Student: The target is Prp, a ribosomal processing cysteine protease from Staphylococcaceae. The site spans a helical face, neighboring strands and loops, and the binder is a nanobody.

Target sequence: MVEIEIKKSNINQIERITMRGHADYDVHGQDIVCAGASAVVFGSTNALFELTDGKVSVEQDPNGGYLKIEILEFDERADLILNSMIISLKTIEESYQEYIKISYK

Starting nanobody: QVQLQESGGGLVQPGGSLRLSCAASGFISNFGAMSWVRQAPGEGREWVSSIFLLPGKGYYADSVKGRFTIARDNVKNTLYLLMDSLKSDDTAVYYCARMDNAFGYDSWGQGTQVTVSS

Modelled complex:
Amino acid sequence: MVEIEIKKSNINQIERITMRGHADYDVHGQDIVCAGASAVVFGSTNALFELTDGKVSVEQDPNGGYLKIEILEFDERADLILNSMIISLKTIEESYQEYIKISYK
Amino acid sequence: QVQLQESGGGLVQPGGSLRLSCAASGFISNFGAMSWVRQAPGEGREWVSSIFLLPGKGYYADSVKGRFTIARDNVKNTLYLLMDSLKSDDTAVYYCARMDNAFGYDSWGQGTQVTVSS
């Protein structure tokens, strides 16, 4: 299962997105969700880097297991790109609820 | 299946420089990232730096920002870590790792030792 956790500030700005899960090519529904989620996340992260000067940290757990995107300094364009990414992930979740879960903190 | 092999470690004095290399064999998808992770004796692993394969922009832990540069040679399929202004705290085994699909590391190198001492 792909798990996505979103932390927003008190004024509804994205502070952090944490994403967990790994490919399991033996499970058909899991393969589709992993491929789709990866395309959305890495494509949106590339757009973030190409289109904004925002202070964004991208890091992986040193022991493996997750990818974290953290907003260090607010940037309106970066926030818009990340919200677009979340909308795309929610679109996948609507059809594949057993394989992807999005939650807010 | 990708195999990763690090090289370029060694003994260096404080303030010195080293270049680490990670040769990759096999396919690395454009949706992946590659990372450097280090482990000092008696400590847990610490993420150092990552690069997304497109557009090839590097990201760094605060402890190395401004001193380390990550880069990739797409033709040679090789990841680099240029380490400048080395400190004793940088002493560790340095691992190259790949994140290809989903959000975990799926391949690791064997590690290369970096020792910073006077």

How should I read the trials?

Tutor: Every structure and effect here comes from a computational prediction, not a measurement. Each trial is compared with the working design, the best so far. Residues are numbered sequentially along each chain, not by an antibody scheme.

Student: The first trial changes binder Pro55 to Asp and Tyr59 to Arg, both in CDR2. The proline rests against target Asn46 and Glu50, the tyrosine against Phe49 and Val58. What happens?

Tutor: The pair is predicted to be damaging, and no reliable pose emerges. Asp might repel target Glu50, and Arg might suit the hydrophobic patch poorly, but neither mutation can be blamed alone.

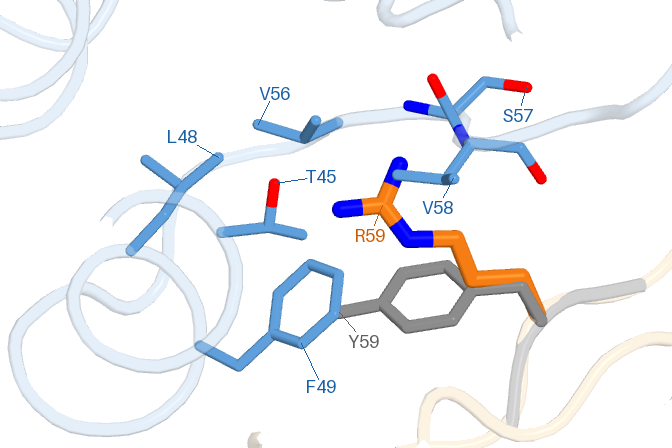
Tyr59 to Arg, overlaid on the earlier design's pose, with the old side chain gray, the new one orange and target residues, including Phe49 and Val58, blue. These views use one predicted model apiece and draw its polar contacts as dashes; a bond that most other predictions lack is treated as absent in the text.

Student: In CDR3, Ala102 makes a backbone hydrogen bond to target Ser38. What about Ala102 to Val?

Tutor: That is predicted to be advantageous, and it enters the working design. Valine keeps the bond and nestles against target Ser38, Val41, Phe42 and Leu67. It probably fills hydrophobic space that alanine leaves empty, outweighing a lost contact between binder Pro55 and target Asn46.

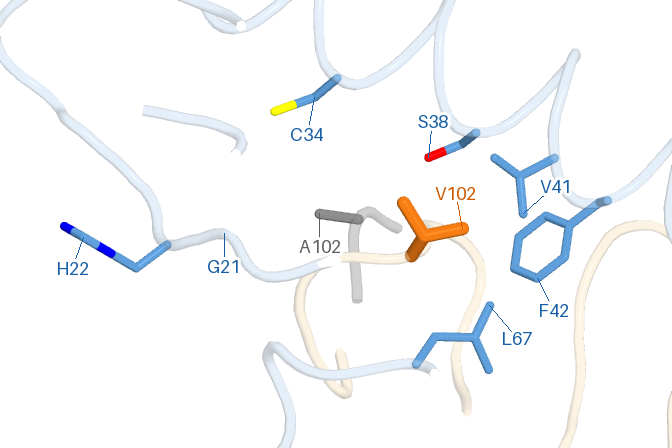
Ala102 to Val among target Ser38, Val41, Phe42 and Leu67.

Student: Gly32 in CDR1 only grazes target Phe42. How does Gly32 to Arg fare?

Tutor: It is predicted to be damaging. The complex cannot be placed with confidence, so I can only infer that a long, charged side chain fits badly beside that aromatic ring.

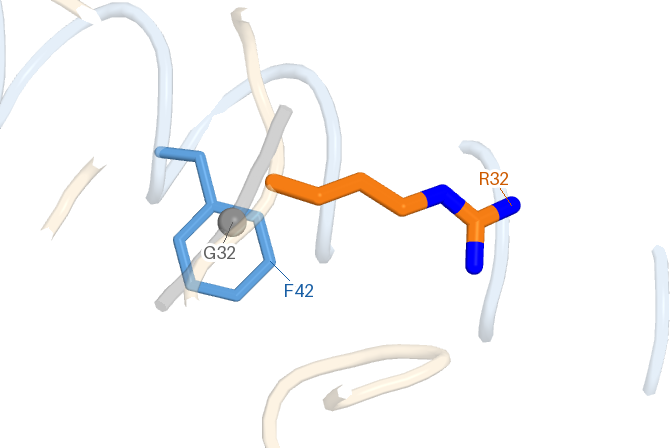
Gly32 to Arg beside target Phe42.

Student: Next is Tyr105 to Pro in CDR3. The tyrosine hydrogen-bonds to target Gln60 and the backbone of Asp61, and lies against Asn63 and Gly64.

Tutor: This mutation is predicted to be damaging, leaving no trustworthy pose. Proline lacks tyrosine's reach and hydroxyl, and its constrained backbone may also distort CDR3.

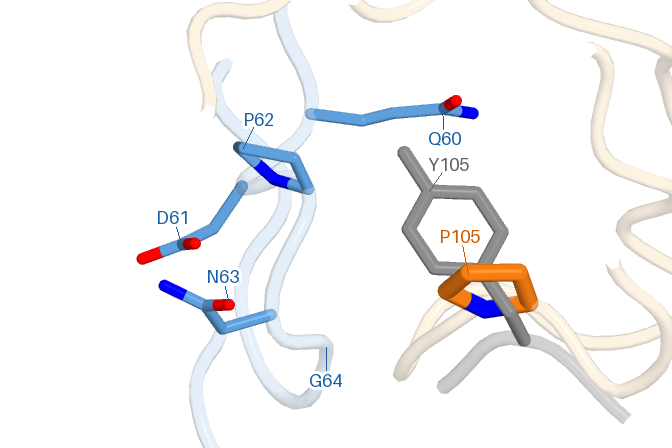
Tyr105 to Pro, with target Gln60 through Gly64.

Student: What about binder Gly32 to Asp, where the glycine still just brushes target Phe42?

Tutor: Aspartate is predicted to be damaging too, and the pose is uncertain. With both charges failing, the trouble may be having a side chain there at all.

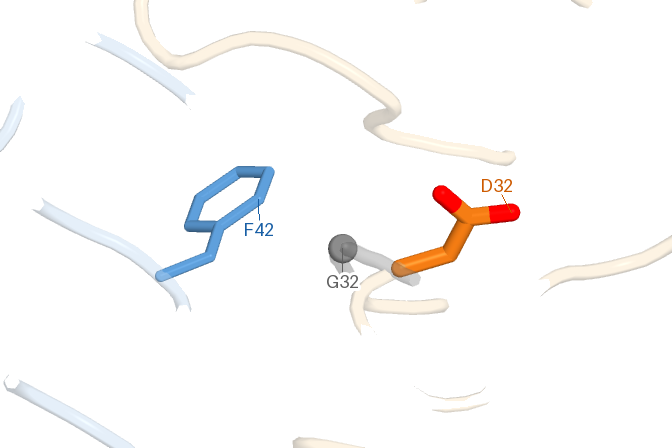
Gly32 to Asp near target Phe42.

Student: Two CDR3 mutations come together, Met99 to Gln and Gly104 to Arg. The methionine contacts target Phe42 and Gln60, while the glycine hardly reaches Gly64 and Gly65.

Tutor: Together they are predicted to be advantageous, and both are kept. Gln99 hydrogen-bonds to target Gln60, and Arg104 lies against target Ala23 and Tyr25. Binder Pro55 regains target Asn46, although binder Phe31 leaves target Ser38, and binder Ser35 and Tyr105 lose hydrogen bonds to Gln60. The added loop contact may explain the gain, but this trial cannot separate the mutations.

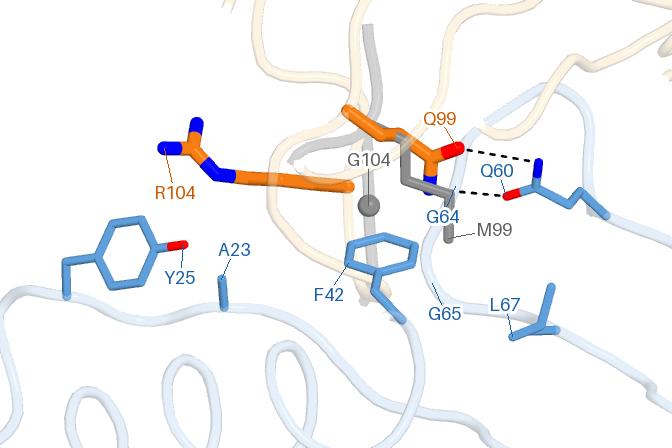
Met99 to Gln and Gly104 to Arg, with target Ala23, Tyr25, Phe42 and Gln60.

Student: Binder Pro55 now sits against target Asn46, Phe49 and Glu50. What does Pro55 to Val do?

Tutor: Valine is predicted to be advantageous and joins the working design. It touches the same residues, while neighboring Leu54 trades a backbone hydrogen bond to target Asn46 for packing. Binder Trp47 gains contact with target Asp61, and binder Gln99 with target Phe42. Perhaps releasing proline's constraint lets the interface settle while keeping a compact nonpolar group here.

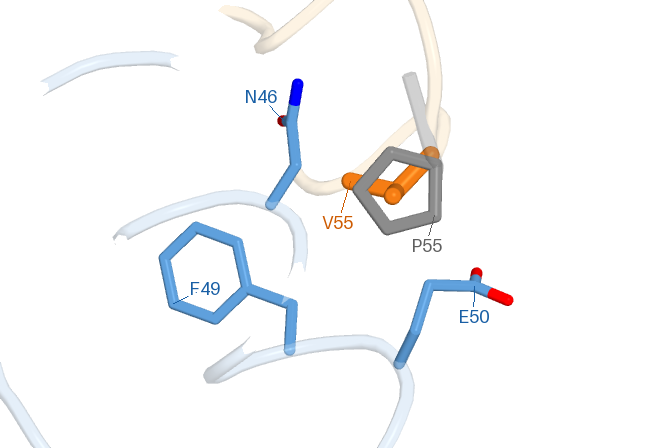
Pro55 to Val against target Asn46, Phe49 and Glu50.

Student: Suppose binder Gly32, with its faint touch on target Phe42, becomes aromatic: Gly32 to Phe.

Tutor: The change is predicted to be damaging. The new ring finds no stable partner on the target. Binder Phe103 gains target His22, but binder Asn101 loses its hydrogen bond to target Ser38, and Trp47 leaves target Asp61. The bulk may be displacing CDR3.

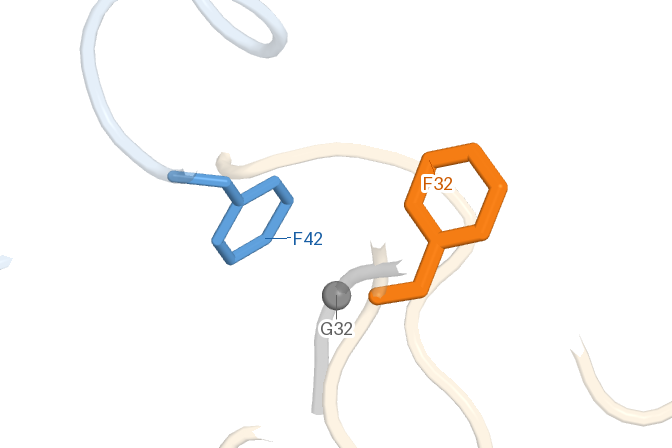
Gly32 to Phe alongside target Phe42.

Student: And binder Val102 to Tyr? Valine has its backbone bond to target Ser38 and its packing with Ser38, Val41, Phe42 and Leu67.

Tutor: Tyrosine is predicted to be damaging. The backbone bond survives, but the ring meets target Val2, Gly21 and Ala37. Binder Phe103 shifts from target Val2 and Arg20 toward Val41 and Phe42. Tyrosine seems too large for valine's niche and takes its neighbor's place.

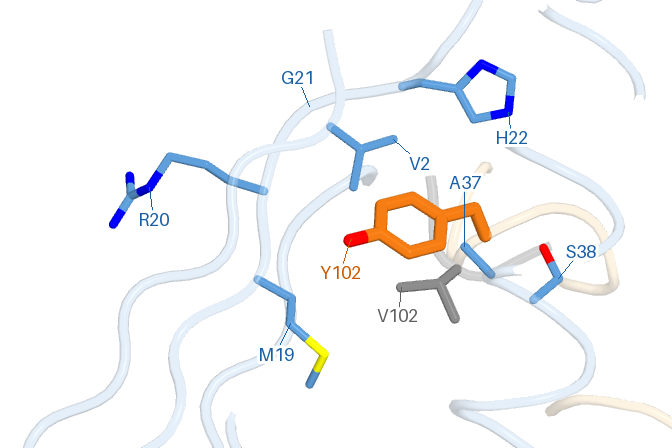
Val102 to Tyr, with target Val2, Gly21, Ala37 and Ser38.

Student: Asp100 in CDR3 makes only glancing contact with target Ser38 and Phe42. What follows from Asp100 to Ala?

Tutor: It is predicted to be tolerated, with essentially no change, so Asp stays. Alanine is equally peripheral, suggesting that this side chain contributes little.

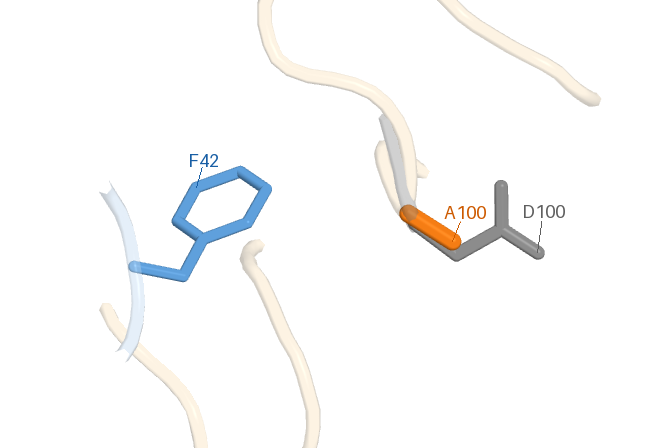
Asp100 to Ala near target Phe42.

Student: Now the binder takes Gly32 to Leu with Tyr59 to Leu. The glycine skims target Phe42, and the tyrosine covers Phe49, Ser57 and Val58.

Tutor: This combination is predicted to be damaging. Leu32 does reach target Phe42, but binder Phe31 loses that contact, and binder Asn101 loses its bond to target Ser38. Leu59 keeps target Phe49 and Val58 without Ser57. Crowding at 32, reduced coverage at 59, or both could be responsible.

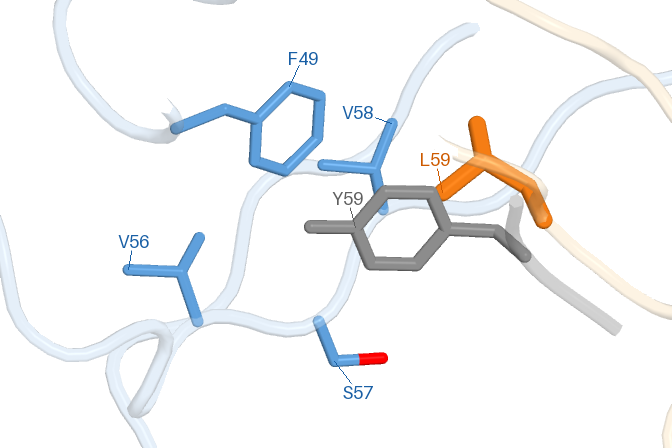
Tyr59 to Leu beside target Phe49, Ser57 and Val58.

Student: Leu54 in CDR2 leans on target Asn46. How about Leu54 to Gly?

Tutor: Removing the side chain is predicted to be tolerated, a neutral result that leaves Leu in the working design. Glycine scarcely reaches Asn46, so that packing appears dispensable.

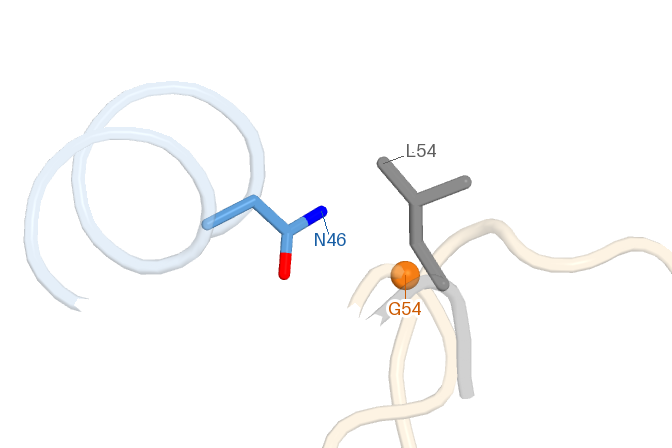
Leu54 to Gly next to target Asn46.

Student: Also in CDR2, Phe52 contacts target Phe42, Thr45, Phe49 and Val58. What comes of Phe52 to Leu?

Tutor: Leucine is predicted to be advantageous and is carried forward. It retains only target Thr45 and Phe49. Binder Ser50 loses a hydrogen bond to target Gln60, binder Trp47 and Val55 lose some packing, and binder Asp62 approaches the like-charged target Glu59. These contacts do not explain the gain, though a smaller side chain might fit with less strain.

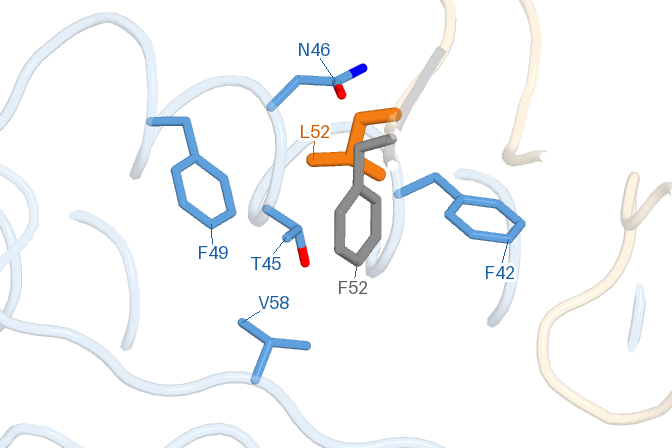
Phe52 to Leu among target Phe42, Thr45, Phe49 and Val58.

Student: At this point binder Tyr105 hydrogen-bonds to target Gln60 and the Asp61 backbone, and lies along Pro62, Asn63 and Gly64. What about Tyr105 to Phe?

Tutor: That is predicted to be tolerated, making little difference, and Tyr remains. Phenylalanine loses those bonds but still meets target Pro62 and Gly64. Binder Ser50 regains its bond to target Gln60, while Arg104 slips off target Tyr25. Given the proline result, the ring or the loop's shape probably matters more than the hydroxyl.

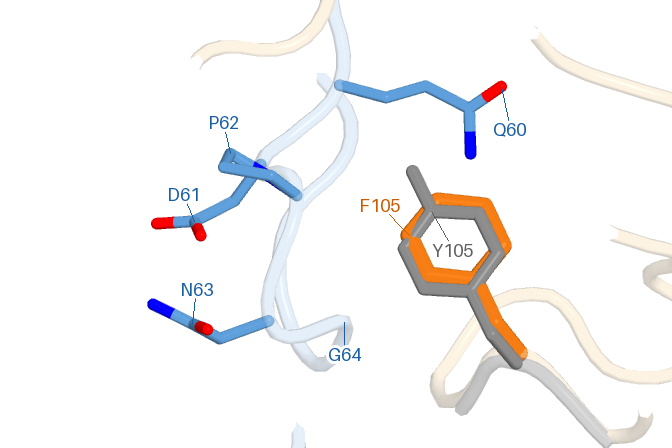
Tyr105 to Phe along target Gln60 through Gly64.

Student: Ser50 in CDR2 has only a light touch on target Gln60 in the working design. How does Ser50 to Glu do?

Tutor: It is predicted to be severely damaging. Glutamate hydrogen-bonds to Gln60 and presses against it, but binder Tyr59 loses both of those interactions with the same residue. The new bond thus replaces an existing one, probably at the cost of burying a charge in a tight space.

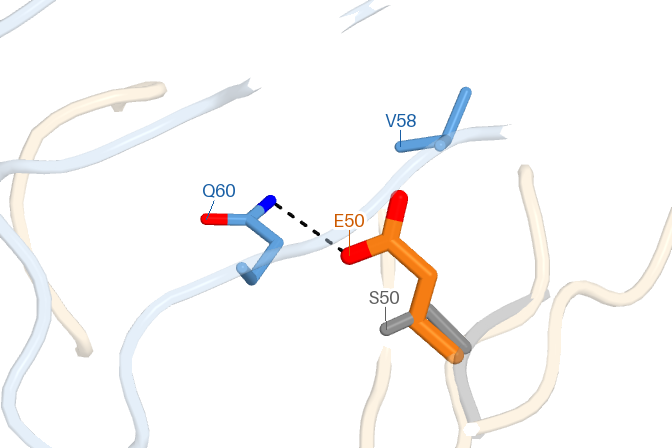
Ser50 to Glu, with target Val58 and Gln60.

Student: Binder Gln99 hydrogen-bonds to target Gln60. What happens with Gln99 to Met, restoring the starting residue?

Tutor: The reversal is predicted to be tolerated, with no real shift, so Gln stays. Methionine rests against target Gln60, and binder Ser50 recovers its bond there. This suggests that Arg104 supplies most of the earlier pair's benefit, although other positions now differ.

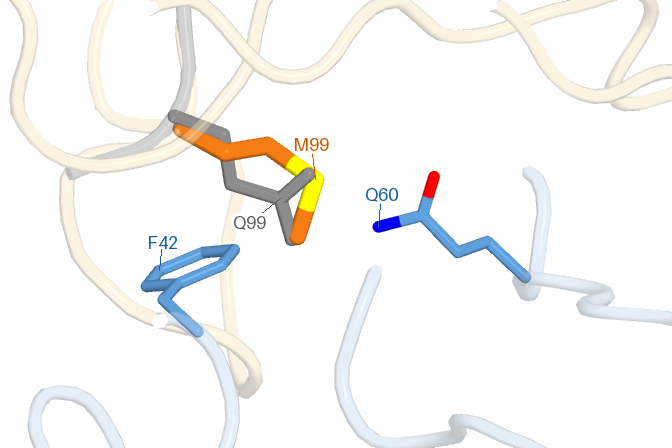
Gln99 to Met near target Phe42 and Gln60.

Student: Which design comes out best overall?

Tutor: The one combining Phe52 to Leu, Pro55 to Val, Met99 to Gln, Ala102 to Val and Gly104 to Arg. That set is predicted to be highly advantageous over the start, with a confidently modelled interface.

Final sequence: QVQLQESGGGLVQPGGSLRLSCAASGFISNFGAMSWVRQAPGEGREWVSSILLLVGKGYYADSVKGRFTIARDNVKNTLYLLMDSLKSDDTAVYYCARQDNVFRYDSWGQGTQVTVSS

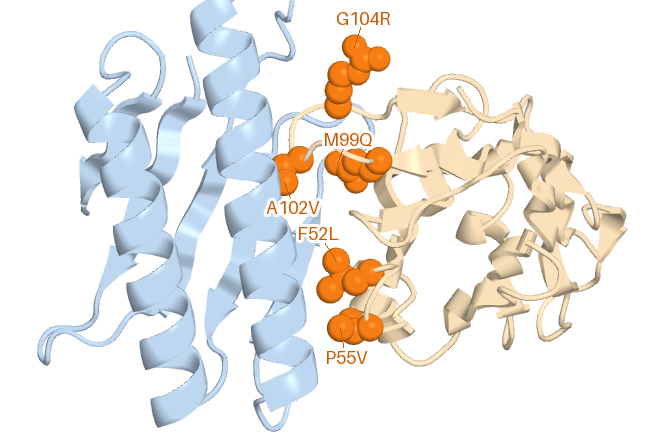
The whole final complex, with the target pale blue, the binder pale orange and side chains that differ from the start as orange spheres.

Student: So what does this target want from a binder?

Tutor: The predictions favor a CDR3 with a compact hydrophobic residue at 102, against target Val41, Phe42 and Leu67. Beside it, Phe103 reaches target Val2 and Ala37, and Asn101 bonds to target Tyr25 and Ser38, though neither is varied here. Arg104 appears useful against target Ala23 and Tyr25, either Tyr or Phe at 105 suits the loop around target Pro62, and either Gln or Met serves at 99.

In CDR2, they favor modest nonpolar side chains, Leu52 and Val55, along the target helix, with Tyr59 retained against target Phe49, Val58 and Gln60. Binder positions 54 and 100 accept trimming. They disfavor replacing Gly32 with charged or bulky residues, Tyr at 102, Pro at 105 and, most strongly, Glu at 50.